The target was the flagellar assembly factor FliW from an unclassified Ignavibacteriota bacterium: MEKQEVTLLKIKTLHFGEIEIENDKIFHFPDGLLGFENFNNFVLINHEETEPLRWLISIDDPTIGFPLINPWIVDIKYNPGKSIDLETEAAFVVITLGNKERVMTANMKAPLVLGVETREGRQIVMSSDKYSTKQPVIHTTSEEV

The starting design was a 75-residue helical minibinder: MKYLTELFKKVLKAIEEAYESGKISEEEYKELIEKVEEKYEKIVEKYKDKNDYNDFLVEQDILSEELVKDFLKLQ

In silico complex, binder last:
Amino acid sequence: MEKQEVTLLKIKTLHFGEIEIENDKIFHFPDGLLGFENFNNFVLINHEETEPLRWLISIDDPTIGFPLINPWIVDIKYNPGKSIDLETEAAFVVITLGNKERVMTANMKAPLVLGVETREGRQIVMSSDKYSTKQPVIHTTSEEV
Amino acid sequence: MKYLTELFKKVLKAIEEAYESGKISEEEYKELIEKVEEKYEKIVEKYKDKNDYNDFLVEQDILSEELVKDFLKLQ
Repeated sequence: MEKQEVTLLKIKTLHFGEIEIENDKIFHFPDGLLGFENFNNFVLINHEETEPLRWLISIDDPTIGFPLINPWIVDIKYNPGKSIDLETEAAFVVITLGNKERVMTANMKAPLVLGVETREGRQIVMSSDKYSTKQPVIHTTSEEV
Repeated sequence: MKYLTELFKKVLKAIEEAYESGKISEEEYKELIEKVEEKYEKIVEKYKDKNDYNDFLVEQDILSEELVKDFLKLQ
């Protein structure tokens, strides 16, 4: 198989400095995200210091980024049903970072869905009433010694 | 790899709870544990030397979903 040409993009992010992203790793969100409908191009990056979080960074405005987590880390019984094809799509939920006044929460009601082959993403709203937009995240792996 | 390790531990615990609650047989339990351990090992080996911005972040997360896939079928 012949090597496919890859163009590198340099993105100046708000929190991670300047990063280089291969242009074929960009995800297109035709409808954006809830509250950010005009932002359509994102990259998913890892930042070791904030694992297990992933970061979805807007190419359109790289100062905009969303911390994401695998929903099964929050709730192993999470069940998207037929809304997500787990064979071809990755599921993430948006984290609202905590502070001294508020605990970290995950939006389990409106997951993000990324297709690896299509490089398309969408945010869906779960029909079930059992999922919260502000599920508290109890981070057992952050146990202090 | 902390992401994968946390998910792996949660999946193993969920399979154990399904067995203890009688939802799966001992044979199914052993099969699921072995299957999950094999998937975890393959994912770790595939990505052990990749950097934080590598090409495989989303692919890695899809493979991580395979760790939960068989558990989801029990529901």

The site on FliW comprised helical residues such as Lys25, Trp72 and Ile73, strand residues such as Arg54, Ala90 and Arg119, and loop residues such as Asn70, Glu87 and Val116. All structures and effects on binding were computed, not measured. Each candidate was made by mutating the incumbent, the best binder so far, and was compared with it. The starting design could not be placed on FliW with confidence.

The first candidate combined Glu6Gln in helix 1 with Glu65Leu and Val68Phe in helix 3, positions with no assignable contacts. The model output for this set was impaired binding. Removing two acids and adding hydrophobic bulk left the placement uncertain.

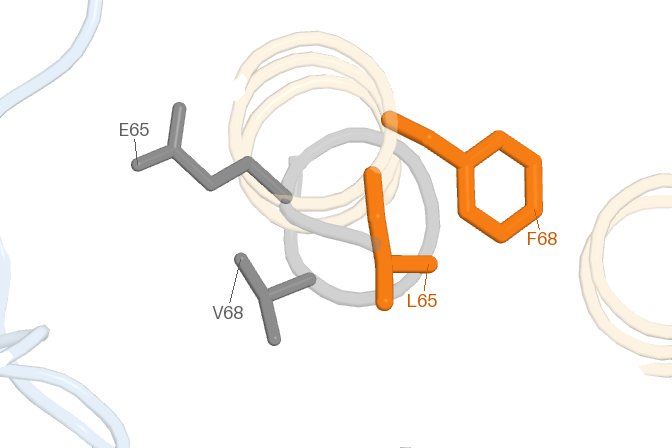
Glu65Leu and Val68Phe, with the old binder overlaid on the new pose, old side chains gray and new ones orange; target residues, blue in close-ups, are too distant to appear. These views use one predicted model apiece and draw its polar contacts as dashes; the text counts only contacts that most of the models share.

Met1Lys put a positive charge on the binder's first residue, which had no known partner. Introducing it decreased the predicted affinity. There was still no dependable pose to explain why.

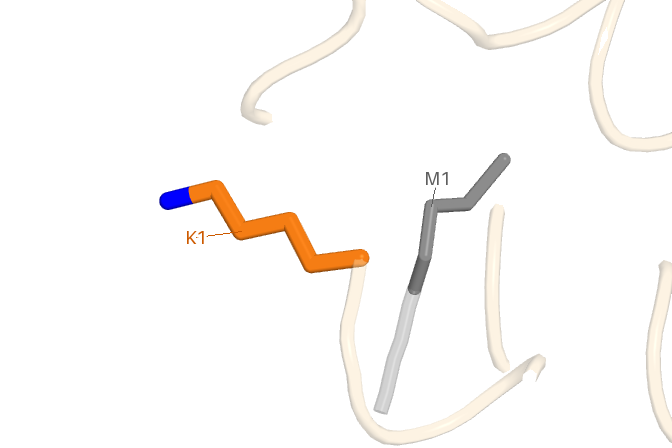
Met1Lys, with no target residue near enough to draw.

Lys2Glu reversed a charge near the N-terminus, while Glu6Asp and Lys10Leu altered helix 1, all at positions without established contacts. What came of the three was a decline in modelled binding. The docking remained unresolved.

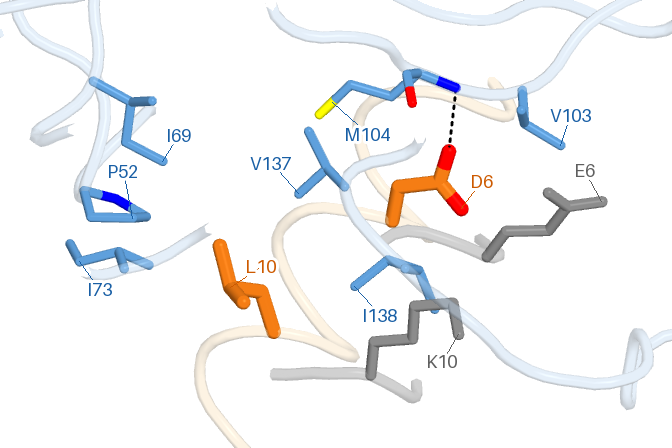
Lys10Leu and Glu6Asp, with target residues including Pro52, Ile69 and Ile73.

Glu6Ala shortened a helix 1 side chain, and Tyr53Phe and Leu57Lys removed a hydroxyl and added a charge in helix 3. None of the old residues had a defined partner. When it came to this trio, predicted binding got worse, and no trustworthy interface emerged.

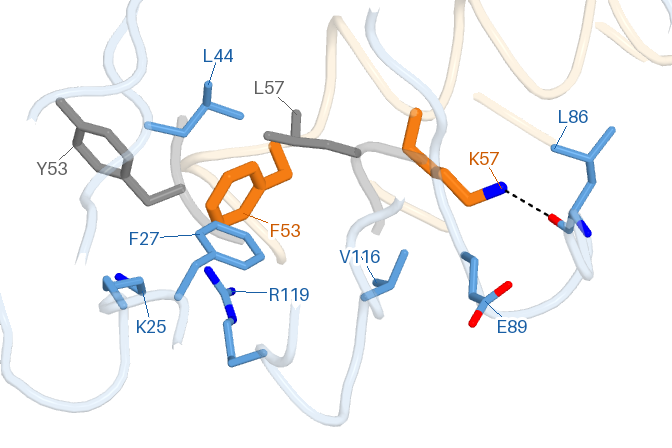
Leu57Lys and Tyr53Phe, with target residues including Lys25, Phe27 and Val116.

Asp61Tyr exchanged a small helix 3 acid, its contacts unknown, for an aromatic ring. The model returned weaker binding. Without a reliable pose, the lost charge and added bulk could not be told apart as causes.

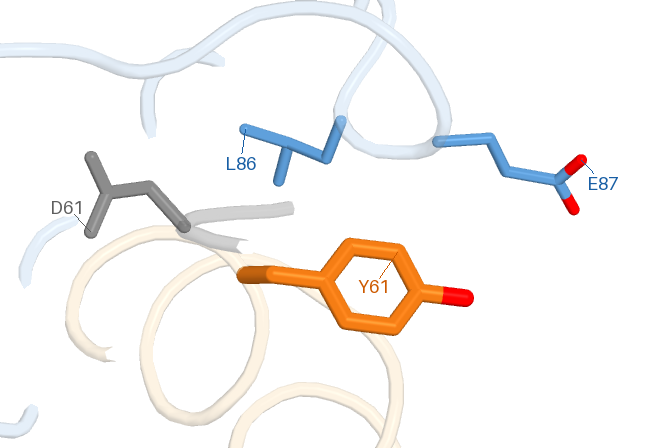
Asp61Tyr, with the target's Leu86 and Glu87.

Glu6Arg in helix 1 came with Glu65Phe and Lys69Met in helix 3, again with no contacts to go on. Introducing them lowered the computed affinity. The greasier third helix found no definite place on FliW.

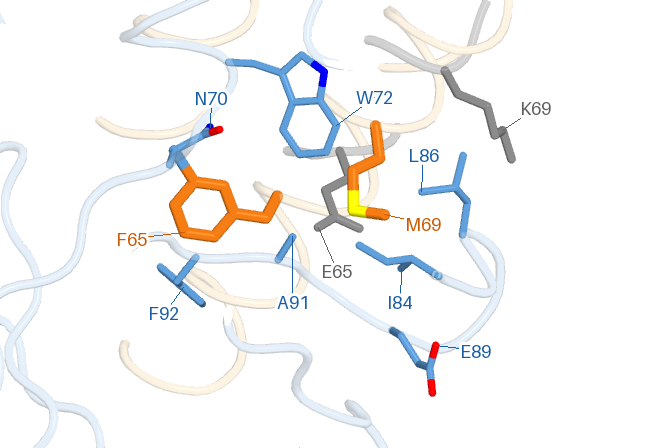
Glu65Phe and Lys69Met, with target residues including Asn70, Trp72 and Leu86.

Asp52Arg reversed a charge in the loop before helix 3, while Asp61Leu and Lys69Glu changed the helix itself. The old residues had no identifiable partners. The result was a drop in predicted binding, with the binder's position still in doubt.

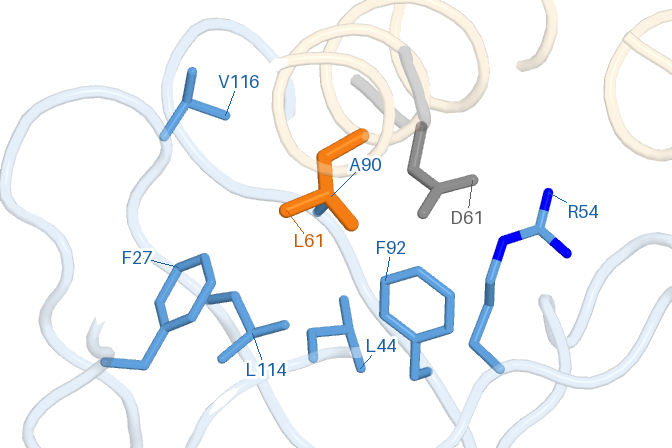
Asp61Leu, with target residues including Arg54, Phe92 and Val116.

Val11Thr in helix 1 and Tyr53Phe and Leu72Met in helix 3 were conservative swaps at positions with no assigned contacts. With these, modelled binding worsened. No credible pose was available to suggest a reason.

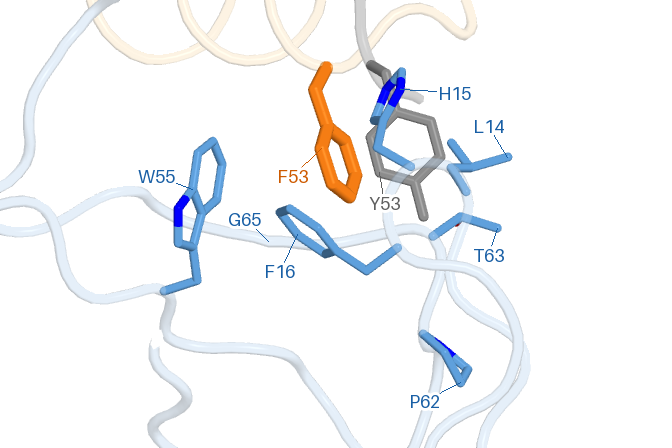
Tyr53Phe, with target residues including His15, Phe16 and Trp55.

Leu57Glu, Val68Ala and Lys69Asp, also at positions without known contacts, made helix 3 more acidic and less hydrophobic. The model output was poorer binding, and the docking stayed ambiguous.

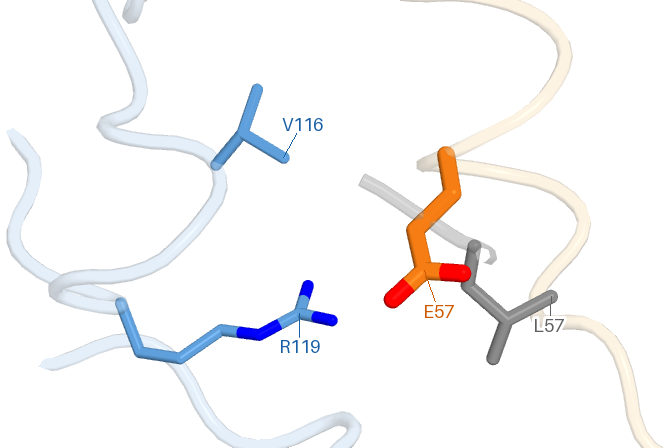
Leu57Glu, with the target's Val116 and Arg119.

Lys10Ile replaced a flexible helix 1 cation, which had no established partner, with a branched hydrophobe. Introducing it reduced the predicted affinity. No firm pose appeared, and the starting design remained the incumbent.

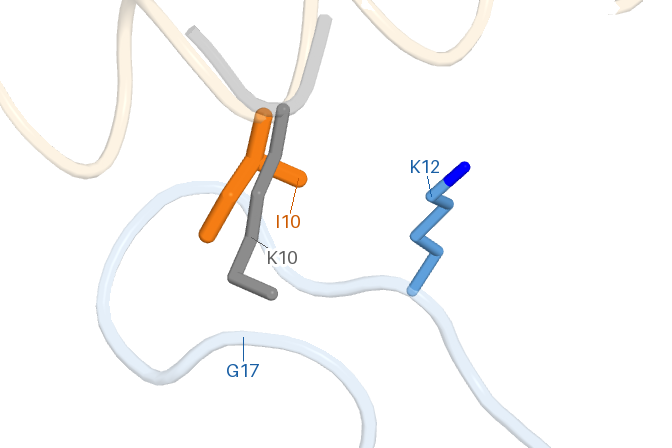
Lys10Ile, with the target's Lys12 and Gly17.

The next candidate joined Lys10Ile to Asp49Gly, in the loop after helix 2, and Glu66Lys, in helix 3. None of the old residues had assignable contacts. What followed was a large improvement in predicted binding, and all three mutations entered the new incumbent.

The binder now had a defined pose. Ile10 packed against the target's Ile73, Lys66 lay against the target's Glu87 and formed a salt bridge with it, and Gly49 had no persistent contact. The charge reversal plausibly turned a repulsion into an attraction, and glycine may have eased the loop's turn. Lys10Ile had fared worse alone, so at least one of the other mutations was needed, but their shares could not be separated.

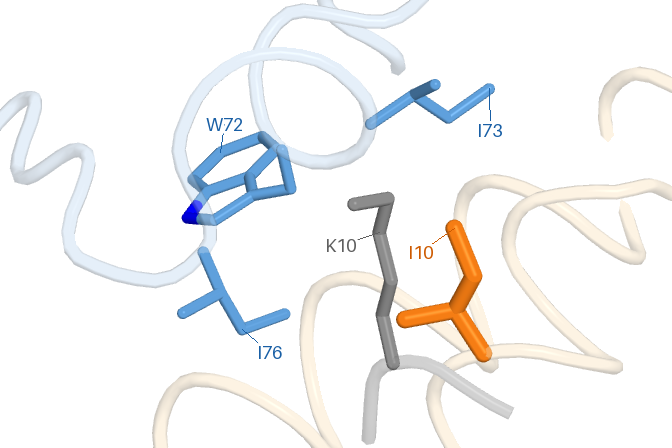
Lys10Ile, with the target's Trp72, Ile73 and Ile76.

Leu4Pro in the N-terminal loop, Phe8Leu in helix 1 and Glu28Lys in helix 2 changed residues that made no lasting contact with FliW. For this set, predicted binding got better, and the candidate became the incumbent. The new side chains also lacked steady contacts, so the interface did not explain the gain. An indirect effect on the binder's fold was possible.

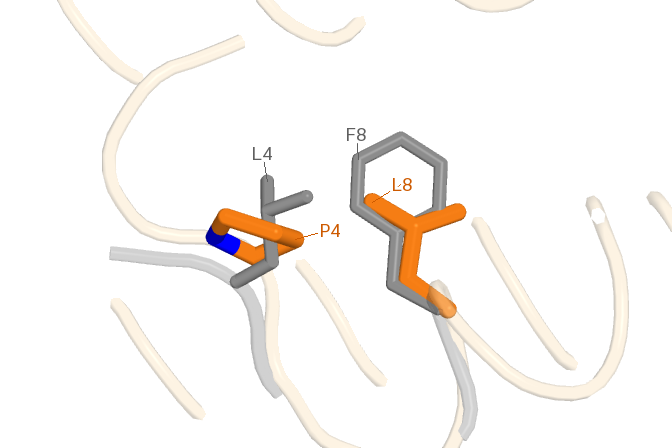
Leu4Pro and Phe8Leu, with no target residue within drawing range.

Ala14Leu in helix 1 was combined with Glu65Phe and Leu72Asp in helix 3. Ala14 had grazed the target's Ile76, and Leu72 its Ile76 and Lys77. Glu65 had hydrogen-bonded to the target's Asn70 and Ala91 backbone while packing against its Trp72 and Ala90. The model output was severely impaired binding, and the incumbent stood.

Leu14 packed against the target's Ile76, and Phe65 against its Trp72, Pro80 and Leu86, but Asp72 had no stable partner. The binder's Leu7 also lost the target's Asn70, and Val68 lost the target's Trp72. The new packing probably could not repay these losses and the two hydrogen bonds, which a phenyl ring cannot make, though no mutation could be blamed individually.

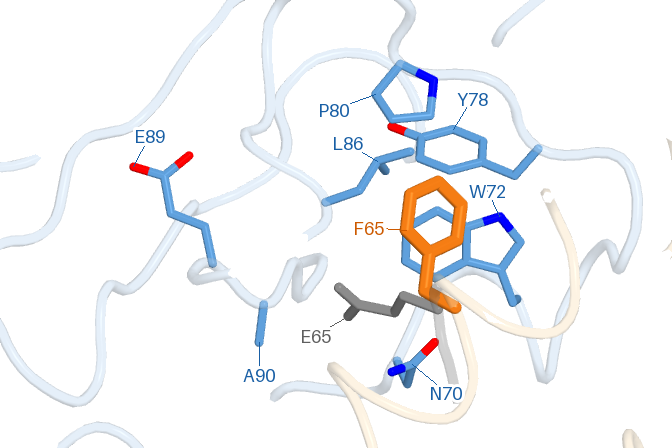
Glu65Phe, with target residues including Asn70, Trp72, Pro80 and Leu86.

Thr5Asn altered a loop residue just before helix 1 that brushed the target's Arg54. Introducing it increased the predicted affinity, and it was carried into the incumbent. Asn5 touched the same arginine just as lightly, so the contacts offered no explanation. Asparagine often caps the start of a helix, which might have contributed.

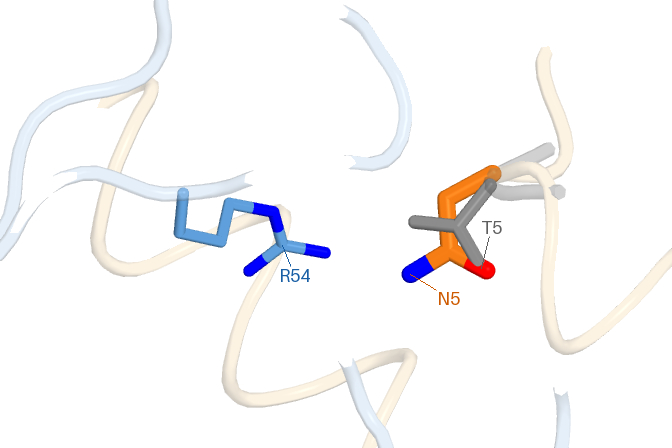
Thr5Asn, with the target's Arg54.

Tyr47Thr removed a helix 2 ring that made only glancing contact with the target's Val116. What came of it was a steep decline in modelled binding, and it was discarded.

Thr47 had no steady target contact, and the pose shifted. The binder's Leu7 lost the target's Trp72 and Ile73, Glu6 moved from the target's Pro52 to its Ile73, and Ile10 gained its Ile76. The binder's Lys50 also came close to the like-charged target Lys25. So large an effect from so marginal a contact suggested that the tyrosine supported the arrangement of the binder's helices.

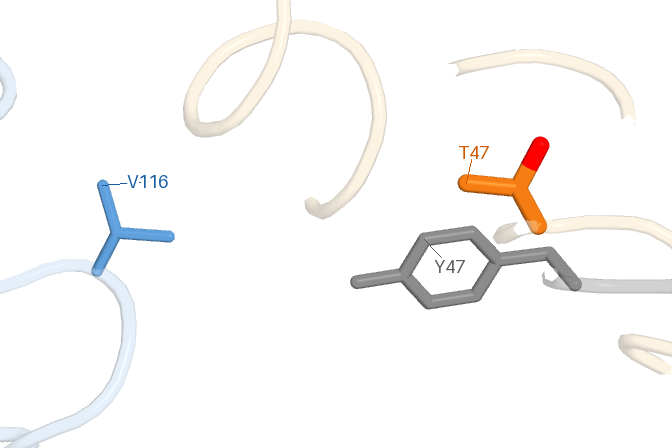
Tyr47Thr, with the target's Val116.

Val58Gln, Asp61Tyr and Glu65Tyr all lay along helix 3. Val58 had packed against the target's Val116, Asp61 had formed a salt bridge with its Arg54, and Glu65 had bonded to its Asn70 and Ala91. When it came to these three, predicted binding got much worse, so the incumbent was kept. The binder could no longer be placed reliably, probably because a hydrophobic contact and two acidic anchors were replaced together.

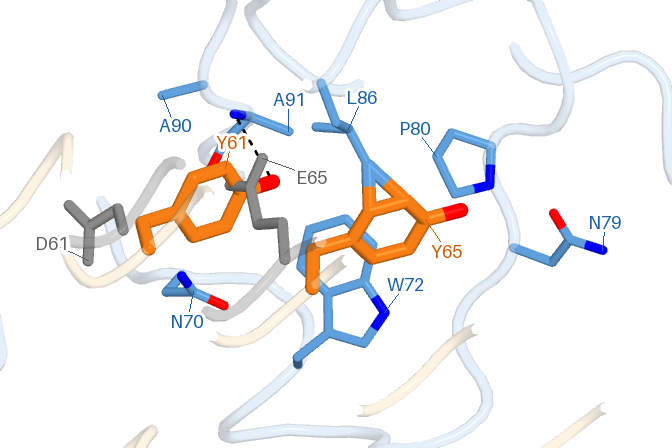
Glu65Tyr and Asp61Tyr, with target residues including Asn70, Trp72 and Ala91.

Ala14Ile in helix 1 accompanied Asp55Trp and Glu65Ser in helix 3. Ala14 had lightly touched the target's Ile76. Asp55 had rested against the target's Lys25 and Val116 and formed a salt bridge with its Arg119, while Glu65 had linked its Asn70, Trp72, Ala90 and Ala91. The model returned greatly weakened binding, and the incumbent was unchanged.

Ile14 packed against the target's Ile76, and Trp55 against its Lys25, Phe27, Val116 and Arg119, without the salt bridge. The shorter Ser65 kept the target's Asn70 and Trp72 but missed its Ala90 and Ala91. The binder's Val58, Asp61 and Ile62 gained packing, and Glu59 moved away from the like-charged target Glu117. However, the binder's Lys46 lost its salt bridge to that glutamate, and Asn54 lost its hydrogen bond to the target's Asn46 backbone. The polar links seemed to be worth more than the added packing.

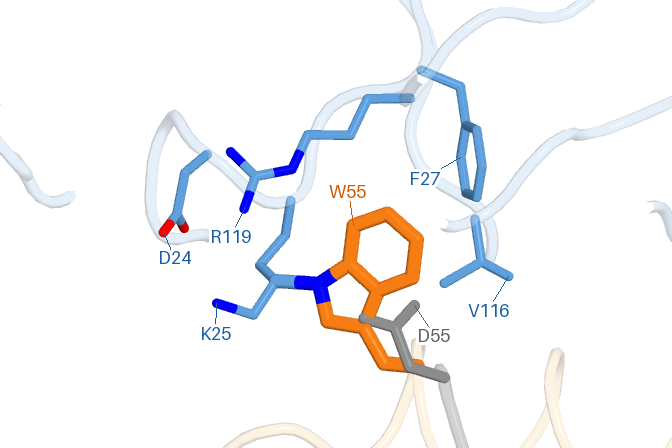
Asp55Trp, with the target's Asp24, Lys25, Phe27, Val116 and Arg119.

Val58Gln, Glu59Tyr and Lys66Arg formed another helix 3 set. Val58 had packed against the target's Val116, Glu59 had sat near its like-charged Glu117, and Lys66 had paired with its Glu87. Introducing them sharply decreased the predicted affinity, and the candidate was dropped.

No dependable pose remained, although one mutation removed a possibly repulsive acid and another conserved a charge. Both candidates containing Val58Gln lost the pose, hinting that a polar amide suited the target's Val116 poorly, but that mutation was never tried alone.

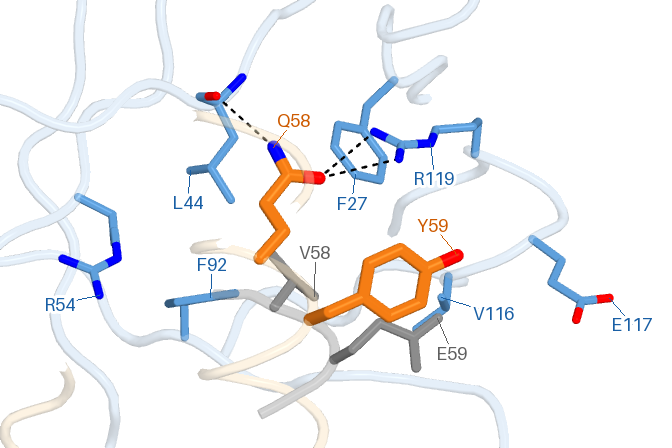
Val58Gln and Glu59Tyr, with target residues including Phe27, Val116 and Glu117.

The best design overall was the incumbent carrying Leu4Pro, Thr5Asn, Phe8Leu, Lys10Ile, Glu28Lys, Asp49Gly and Glu66Lys. It had a confident interface and was predicted to bind far better than the start: MKYPNELLKIVLKAIEEAYESGKISEEKYKELIEKVEEKYEKIVEKYKGKNDYNDFLVEQDILSEKLVKDFLKLQ

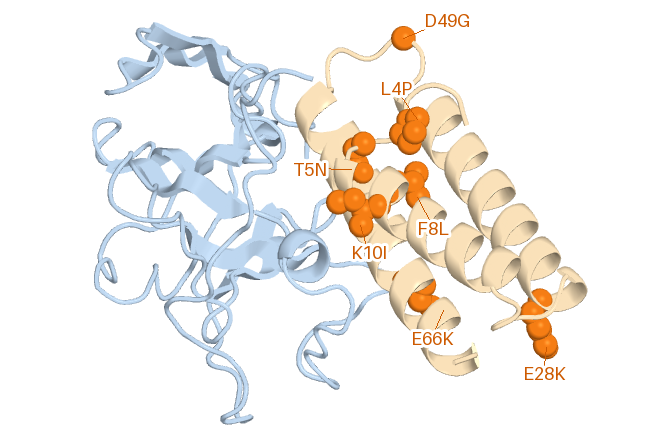
The final complex, with the target pale blue, the binder pale orange and side chains that differ from the start as orange spheres.

The predictions favored a binder whose third helix carried most of the interface, with charges matched to FliW. They favored acids at binder positions 55 and 61 for the target's Arg119 and Arg54, and at 52 for its Lys25. Lysines at binder positions 46 and 66 met the target's Glu117 and Glu87. The binder's Glu65 had the length and hydrogen-bonding ability to reach both Asn70 and the Ala91 backbone of the target, while Asn54 bonded to the target's Asn46 backbone.

Around these links, the favored design used aliphatic side chains: Leu7, Ile10 and Val68 against the target's Trp72 and Ile73 patch, Leu57 against its Asn46 and Arg54, Val58 against its Val116, and Ile62 against its Thr88 to Ala90 stretch. The predictions argued against shrinking the binder's Tyr47 to threonine and, on the evidence of combined mutations only, against making position 58 polar or trading the acids at 55, 61 and 65 for aromatic bulk.